# Mutating a minibinder against BLOC-1 subunit 7

The target is Biogenesis of lysosome-related organelles complex 1 subunit 7: EIFADGLLELFKPAVGQLDERVLAVRQSQMELRHSIETLADDLKKIAELQNSKMELEPYLKKLTNARRRVMLANNILQNAQDRLNRLQTHVNKELAKKKALLD

The starting minibinder is: SEESLLEKWEENFNKVLKHIKNYKKLLKELDDDDDDIDEILETLDEIMLDVLEAKKPVFGGGDDDDDEEEEIEELKRRLRR

Computed backbone of the complex, before any changes:
């Protein structure tokens, strides 16, 4: 009983810190996507004001590609998060089994 | 005005670079030995290269161009481009 309680106390802070890190990574991804979209919109405005749409099109395409790459990275991040969630679930199940055996 | 829009664009450009670098830092802190995390880090370098190359036609010829060209070349070497 005391041993099982000690294990739970050891794992709970580590699990909470991992969740916080994943949330920070997710927030940073959202902010990056928004920032790139804002840059692309502002470049479109500059191209219109300077009557330079043809000259700036290759660079607008680079920002559009960057946005697409952010979305691809998000898909990869989801895979890593799913793997971490499955690990958390497995650890929680094993701790619950050990706690039940010690009762 | 056009001058105000260019200043805002440069400010937003620097913000994007800061976000990329912070995102890379957070990913390395999450797990620096994961194949998926490594793939994301490489993708972020590709994004950074695209963003830096998109800056050139708007701000060309500035005093800071040498530092940015050096960063671009470092990214190309890392990405083998």
């Amino acid at each position: 009983e005391i041993f099982a309680d000690g294990l739970l106390e050891l794992f709970k802070p580590a699990v909470g810190q991992l969740d916080e890190r994943v949330l920070a990574v997710r927030q940073s991804q959202m902010e990056l996507r928004h920032s790139i979209e804002t840059l692309a919109d502002d470049l479109k405005k500059i191209a219109e004001l300077q009557n330079s749409k043809m000259e700036l099109e290759p660079y607008l395409k680079k920002l559009t590609n960057a946005r697409r790459r952010v979305m691809l990275a998000n898909n990869i991040l989801q895979n890593a998060q799913d793997r971490l969630n499955r690990l958390q679930t497995h650890v929680n199940k094993e701790l619950a089994k050990k706690k039940a055996l010690l009762d | 005005s056009e001058e105000s829009l260019l200043e805002k664009w440069e400010e937003n450009f620097n913000k994007v670079l800061k976000h990329i670098k912070n995102y890379k830092k957070l990913l390395k802190e999450l797990d620096d030995d994961d194949d998926d995390i490594d793939e994301i880090l490489e993708t972020l370098d590709e994004i950074m290269l695209d963003v830096l190359e998109a800056k050139k036609p708007v701000f060309g010829g500035g005093d800071d161009d040498d530092d940015e060209e050096e960063e671009i070349e470092e990214l190309k070497r890392r990405l083998r481009r």

All structures and binding effects here are computed rather than measured, and they may be mistaken.

## Contacts along the binder's helices

The first variant puts serine in place of binder Asn12, asparagine in place of His19 and isoleucine in place of Ala54. On the target, the old residues respectively hydrogen-bond to Asp42, lie against Glu31 and Leu32, and touch Tyr59 and Leu63.

The mutations are predicted to be harmless but bring no gain, so the parent sequence, the best design so far, stays unchanged. Ser12 keeps its hydrogen bond, and Asn19 bonds to target Ser35 and the Glu31 backbone. Hydrogen bonds lost at binder Glu2 and Trp9 may offset these additions.

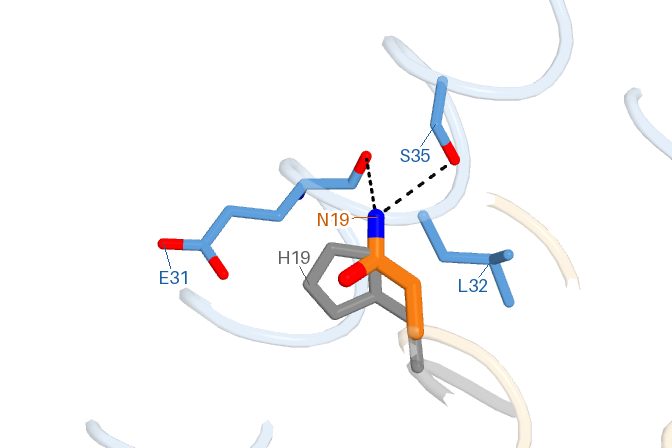
Asparagine in place of His19 near target Glu31, Leu32 and Ser35, with the old side chain gray, the new one orange and target residues blue. Here and below, any dashes link polar atoms that lie close in one sampled model; the text counts only contacts that most of the models share.

Next come phenylalanine in place of Tyr23, alanine in place of Leu30 and asparagine in place of Asp34. The tyrosine and leucine cover the target helix between Leu18 and Leu32, while the loop aspartate pairs with target Arg83. Predicted affinity is much lower, and no reliable complex emerges. Losing a hydroxyl, nonpolar bulk and a charge together leaves the cause unresolved.

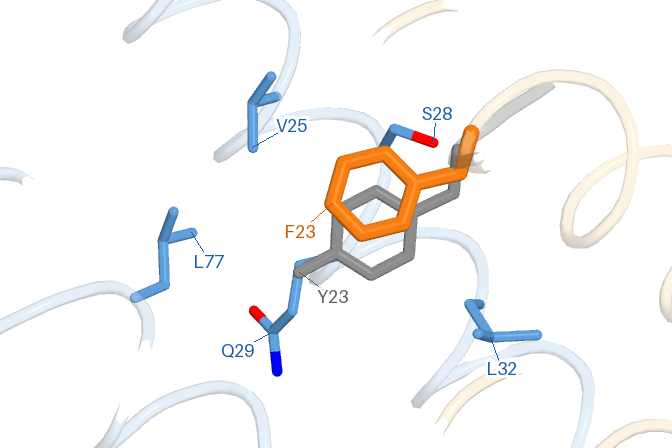
Phenylalanine in place of Tyr23, overlaid on the parent pose, with target Val25, Ser28, Gln29, Leu32 and Leu77.

Another variant has leucine in place of Ile20, which touches target Leu32, and tyrosine in place of Arg81, which sits near target Arg69. The pair is predicted to be harmful. Leu20 keeps its contact, and Tyr81 removes a like-charge encounter without finding a partner, so the contacts do not explain the decline.

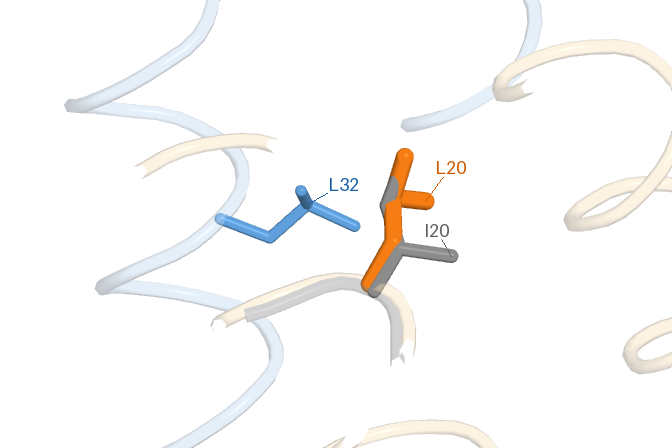
Leucine in place of Ile20, beside target Leu32.

Binder Val16 nestles among target Ser35, Ile36 and Leu39, and binder Glu46 forms a salt bridge with target Arg69. With leucine in place of Val16 and threonine in place of Glu46, predicted affinity is far lower. The binder's placement becomes uncertain. Leucine may crowd a site suited to valine, and threonine cannot supply the lost charge.

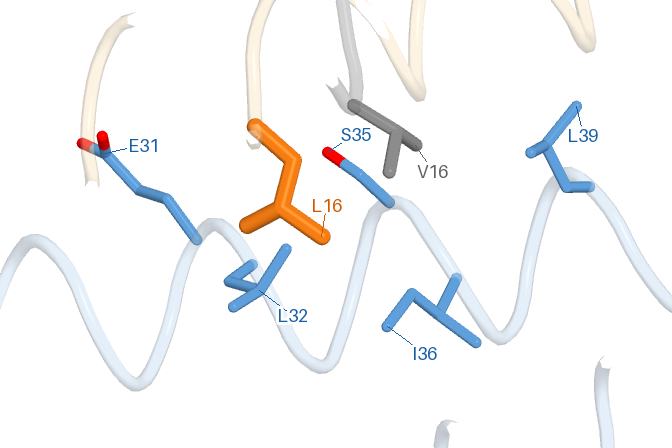
Leucine in place of Val16, overlaid on the parent pose, with target Glu31, Leu32, Ser35, Ile36 and Leu39.

Proline in place of Asn22, which grazes target Ser28, accompanies arginine in place of Glu46, the partner of target Arg69. This combination is predicted to be harmful. Arg46 still meets that arginine, probably turning attraction into repulsion, while proline has no lasting contact and may distort the first helix.

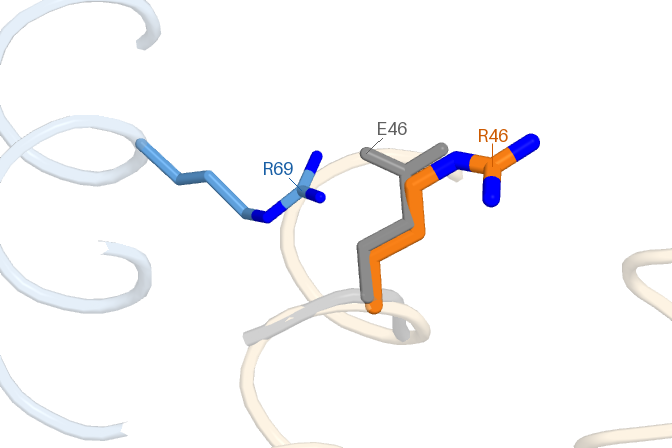
Arginine in place of Glu46, beside target Arg69.

## Around target Asp42 and Arg69

The next variant carries tyrosine in place of Asn12, methionine in place of Ile40 and tyrosine in place of Asp50. Their original target partners are, in order, Asp42; Ile76 and Leu77; and Lys62 and Arg69. Predicted affinity is much lower, with no dependable binding arrangement. Large rings may fit these polar sites poorly, and Tyr50 cannot keep the salt bridge to target Arg69.

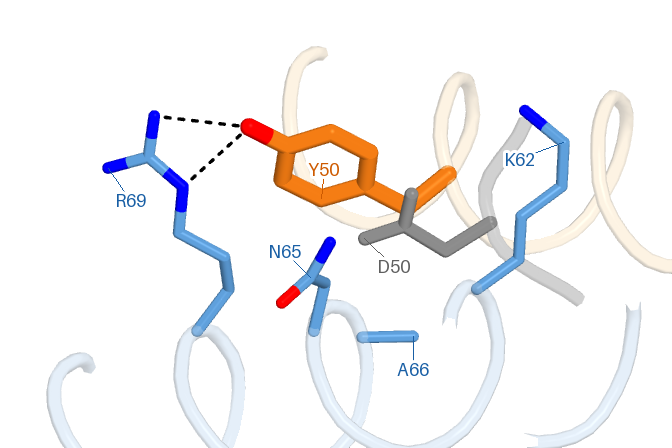
Tyrosine in place of Asp50, with target Lys62, Asn65, Ala66 and Arg69.

Arginine in place of Asn12 again alters the partner of target Asp42, now alongside aspartate in place of Glu39, which rests on target Ile76. Predicted affinity is lower. Arg12 gains a salt bridge to the target aspartate, but the shorter Asp39 scarcely reaches its neighbour, and binder Leu5, Leu6 and Val16 lose contacts. The lost packing may outweigh the new charge pair.

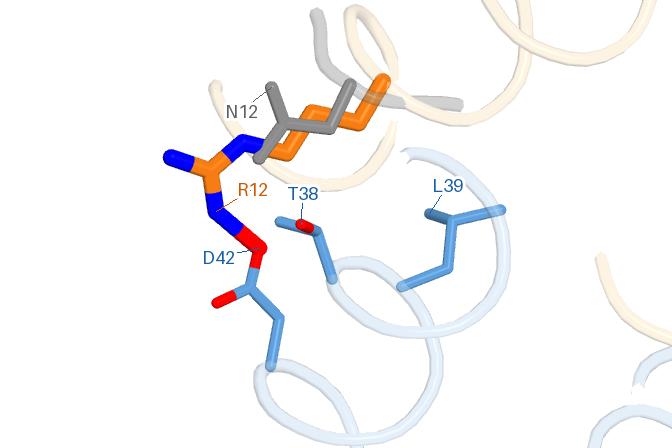
Arginine in place of Asn12, with target Thr38, Leu39 and Asp42.

Binder Trp9 spreads across target Leu39, Asp42, Leu43 and Ile46, beside the hydrogen bond made by binder Asn12. Glycine in place of Trp9, with tyrosine in place of Asn12, is predicted to be very harmful. No convincing complex remains. Glycine gives up a broad nonpolar surface and tends to loosen helices, though the tyrosine may also contribute.

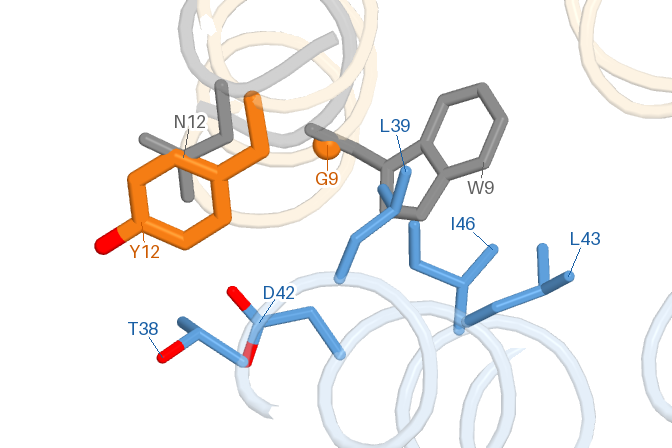
Glycine in place of Trp9 and tyrosine in place of Asn12, with target Thr38, Leu39, Asp42, Leu43 and Ile46.

Valine in place of Ile20 comes with aspartate in place of Glu46 and phenylalanine in place of Val58. The old residues respectively meet target Leu32, Arg69 and, faintly, Leu43. The set is predicted to be harmful. Val20 and Asp46 keep their partners, while Phe58 lies against target Leu56 and Tyr59. Binder Ala54 loses target Leu63, perhaps because the ring shifts this end of the helix.

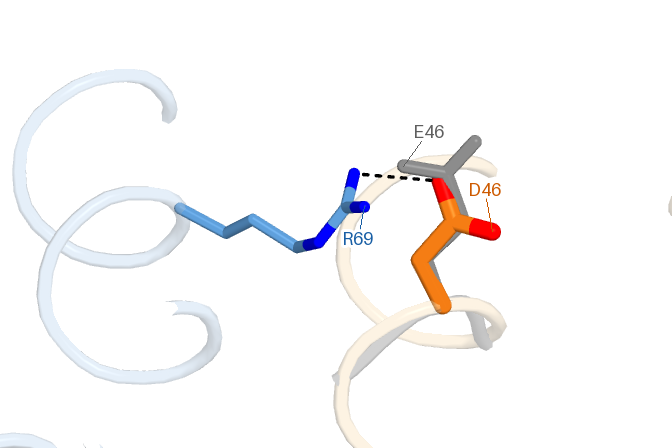
Aspartate in place of Glu46, beside target Arg69.

## The target surface from Arg21 to Leu63

This variant has asparagine in place of both His19 and Leu26, and isoleucine in place of Val58. The histidine contacts target Glu31 and Leu32, the leucine skims target Ala24, Val25 and Ser28, and the valine just reaches target Leu43.

Predicted affinity is higher, and this becomes the parent sequence. Asn19 hydrogen-bonds to target Ser35 and the Glu31 backbone, Asn26 does likewise with target Ser28 and the Ala24 backbone, and Ile58 settles against target Leu43. Small amides seem to suit these serines. Asn19 also appeared in a neutral variant, so the other mutations may matter more, but none is tested alone.

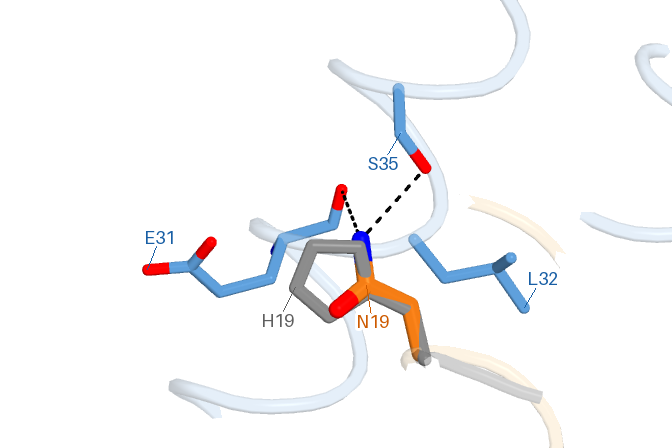
Asparagine in place of His19, with target Glu31, Leu32 and Ser35.

Next are glutamine in place of Lys8, serine in place of Asn12 and methionine in place of Ala54. The lysine brushes target Asp42, the asparagine bonds to it, and the alanine touches target Leu63.

Together they are predicted to be helpful, and all are carried forward. Gln8 stays peripheral, while Ser12 keeps the hydrogen bond and adds target Leu39. Met54 spans target Tyr59, Lys62 and Leu63, suggesting that a long, flexible side chain fills this patch well.

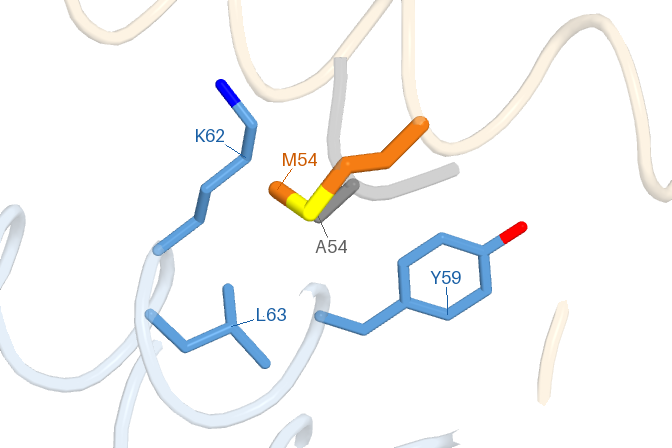
Methionine in place of Ala54, with target Tyr59, Lys62 and Leu63.

Glutamate in place of Gln8 and glutamine in place of Glu29 alter residues that only graze target Asp42 and Arg21, respectively. Predicted affinity is about the same, and the parent sequence stands. Both contacts remain faint, which may be why the charge changes matter little.

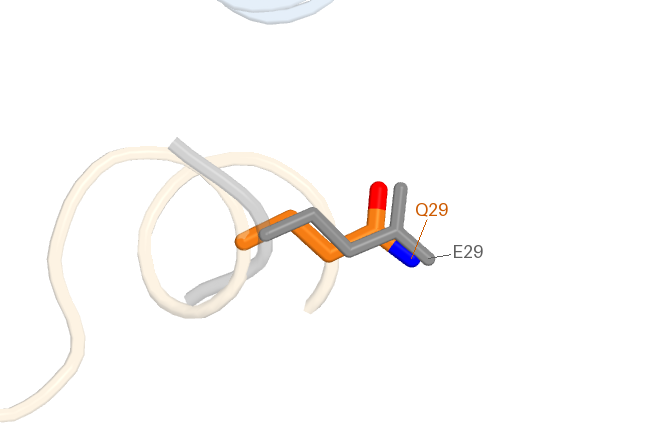
Glutamine in place of Glu29, with no target residue near enough to draw.

## The second helix and the ends of the first

Binder Ile40 rests on target Ala73 and Ile76, and binder Asp50 now pairs with target Lys62. Leucine in place of Ile40 with asparagine in place of Asp50 is predicted to be harmless, but is not adopted. Leu40 retains only the alanine contact, and Asn50 touches the lysine without a salt bridge. Added packing by binder Trp9 and Pro57 may compensate.

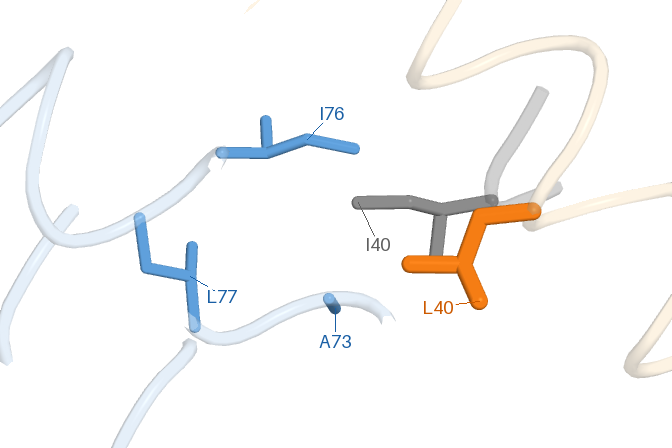
Leucine in place of Ile40, with target Ala73, Ile76 and Leu77.

Another variant puts arginine in place of Glu2, valine in place of Leu5 and glutamine in place of Leu27. The glutamate currently has no stable partner, while the leucines touch target Leu49 and Val25, respectively. Predicted affinity is far lower, and the binder cannot be placed reliably. Shortening one nonpolar side chain and making another polar may weaken both ends of the helix's contact surface.

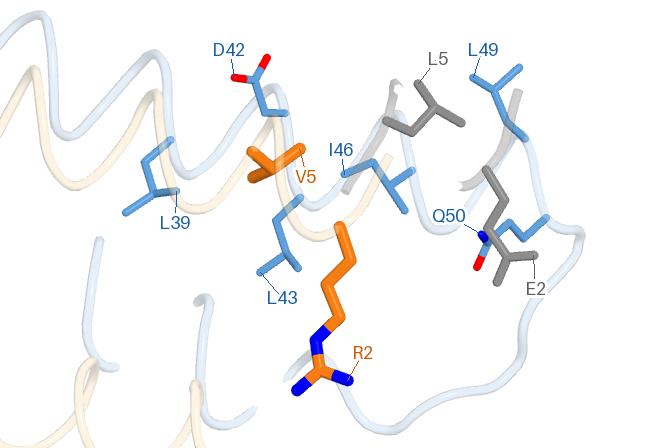
Valine in place of Leu5 and arginine in place of Glu2, overlaid on the parent pose, with target residues including Ile46, Leu49 and Gln50.

Tyrosine in place of Phe13, which lies against target Leu39, accompanies glutamate in place of Asp50, the partner of target Lys62. The pair is predicted to be helpful and enters the parent sequence.

Tyr13 makes only light contact, while Glu50 bridges to target Arg69. Binder Glu2 regains its hydrogen bond to target Gln50, and binder Leu5 recovers target Lys45 and Ile46. Glutamate's extra reach may favor the arginine, although either mutation could drive the gain.

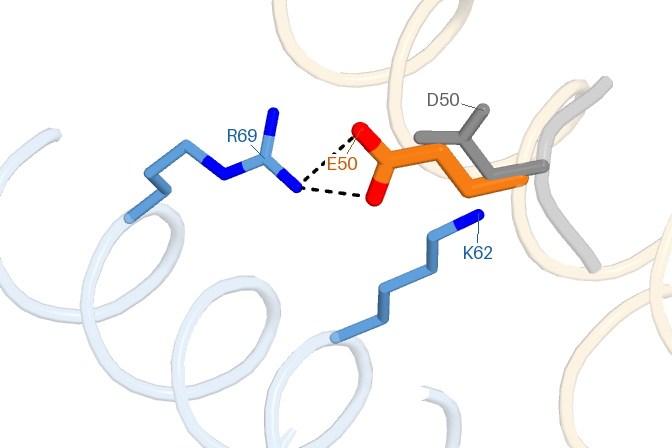
Glutamate in place of Asp50, with target Lys62 and Arg69.

Asparagine in place of Asp45 joins isoleucine in place of binder Met54 and alanine in place of Pro57. The aspartate has no regular partner, the methionine covers target Tyr59, Lys62 and Leu63, and the proline touches that tyrosine. Predicted affinity is essentially unchanged, so the parent sequence stays. Ile54 loses the lysine, but it and Ala57 preserve the other contacts, which may suffice.

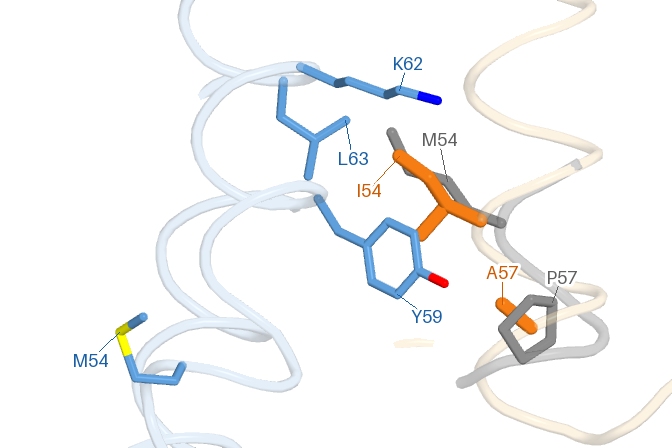
Isoleucine in place of binder Met54 and alanine in place of Pro57, with the target's own Met54, Tyr59, Lys62 and Leu63.

Binder Leu30 lies against target Arg21, Val25 and Leu84, while binder Asp34 and Glu46 pair with target Arg83 and Arg69. Serine in place of Leu30, methionine in place of Asp34 and tryptophan in place of Glu46 are together predicted to be very harmful. The complex becomes uncertain, plausibly because nonpolar packing and complementary charges disappear at once.

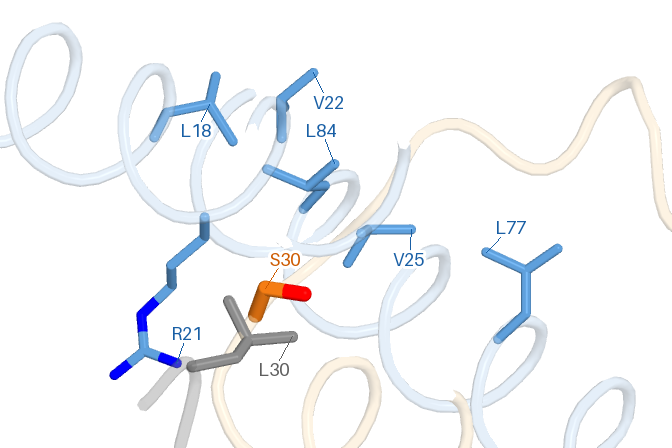
Serine in place of Leu30, with target Leu18, Arg21, Val22, Val25, Leu77 and Leu84.

Leucine in place of Ile40 returns with tyrosine in place of Ile47 and threonine in place of Ile58. On the target, these isoleucines respectively touch Ala73, Ile76 and Leu77; Ala66 and Arg69; and Leu43 and Tyr59.

Predicted affinity is much lower. Leu40 loses target Leu77, Tyr47 loses target Ala66, and Thr58 has no persistent contact. Since Leu40 was tolerated earlier, the bulky tyrosine and polar threonine are the likelier causes.

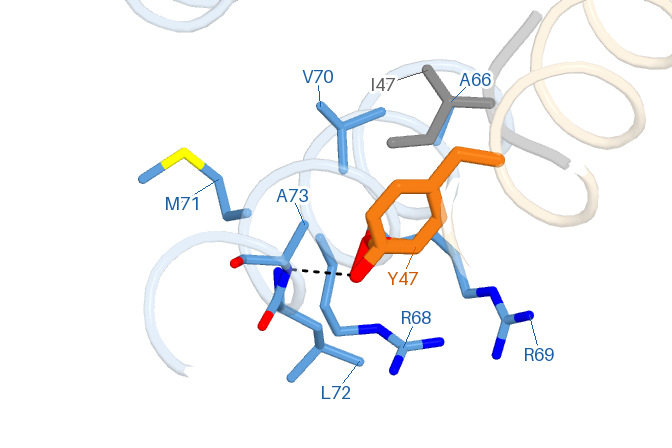
Tyrosine in place of Ile47, with target residues including Ala66, Arg69, Val70 and Ala73.

## The whole interface

The best design carries Gln8, Ser12, Tyr13, Asn19, Asn26, Glu50, Met54 and Ile58, and its predicted affinity is far higher than that of the starting design.

Its sequence is: SEESLLEQWEESYNKVLKNIKNYKKNLKELDDDDDDIDEILETLDEIMLEVLEMKKPIFGGGDDDDDEEEEIEELKRRLRR

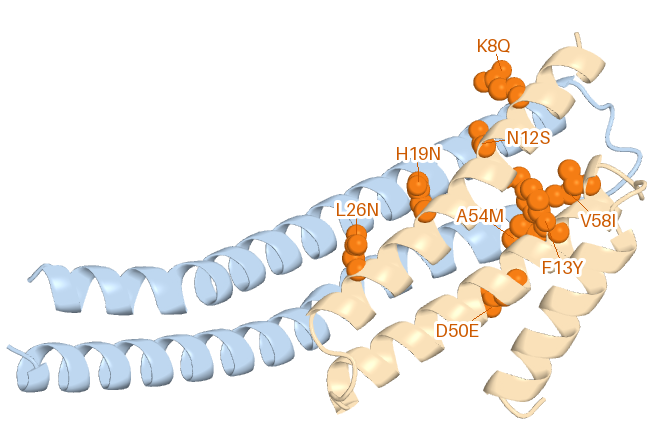
The final complex, with the target pale blue, the binder pale orange and side chains that differ from the start as orange spheres.

The predictions favor a long nonpolar binder face. On the first helix, Leu5, Trp9, Val16, Ile20, Tyr23, Leu27 and Leu30 provide it. The second contributes Ile40, Ile47, methionine or isoleucine at 54, and Ile58. Alongside, small polar side chains at binder positions 12, 19 and 26 suit target Asp42, Ser35 and Ser28. Acidic residues at binder positions 34 and 36 complement target Arg83, and those at 46 and 50 complement target Arg69.

The predictions disfavor stripping away nonpolar bulk, making that face polar, removing the charge of binder Glu46, or introducing aromatic rings at binder positions 12, 47, 50 and 58. Because every variant combines mutations, these preferences for individual positions remain inferences.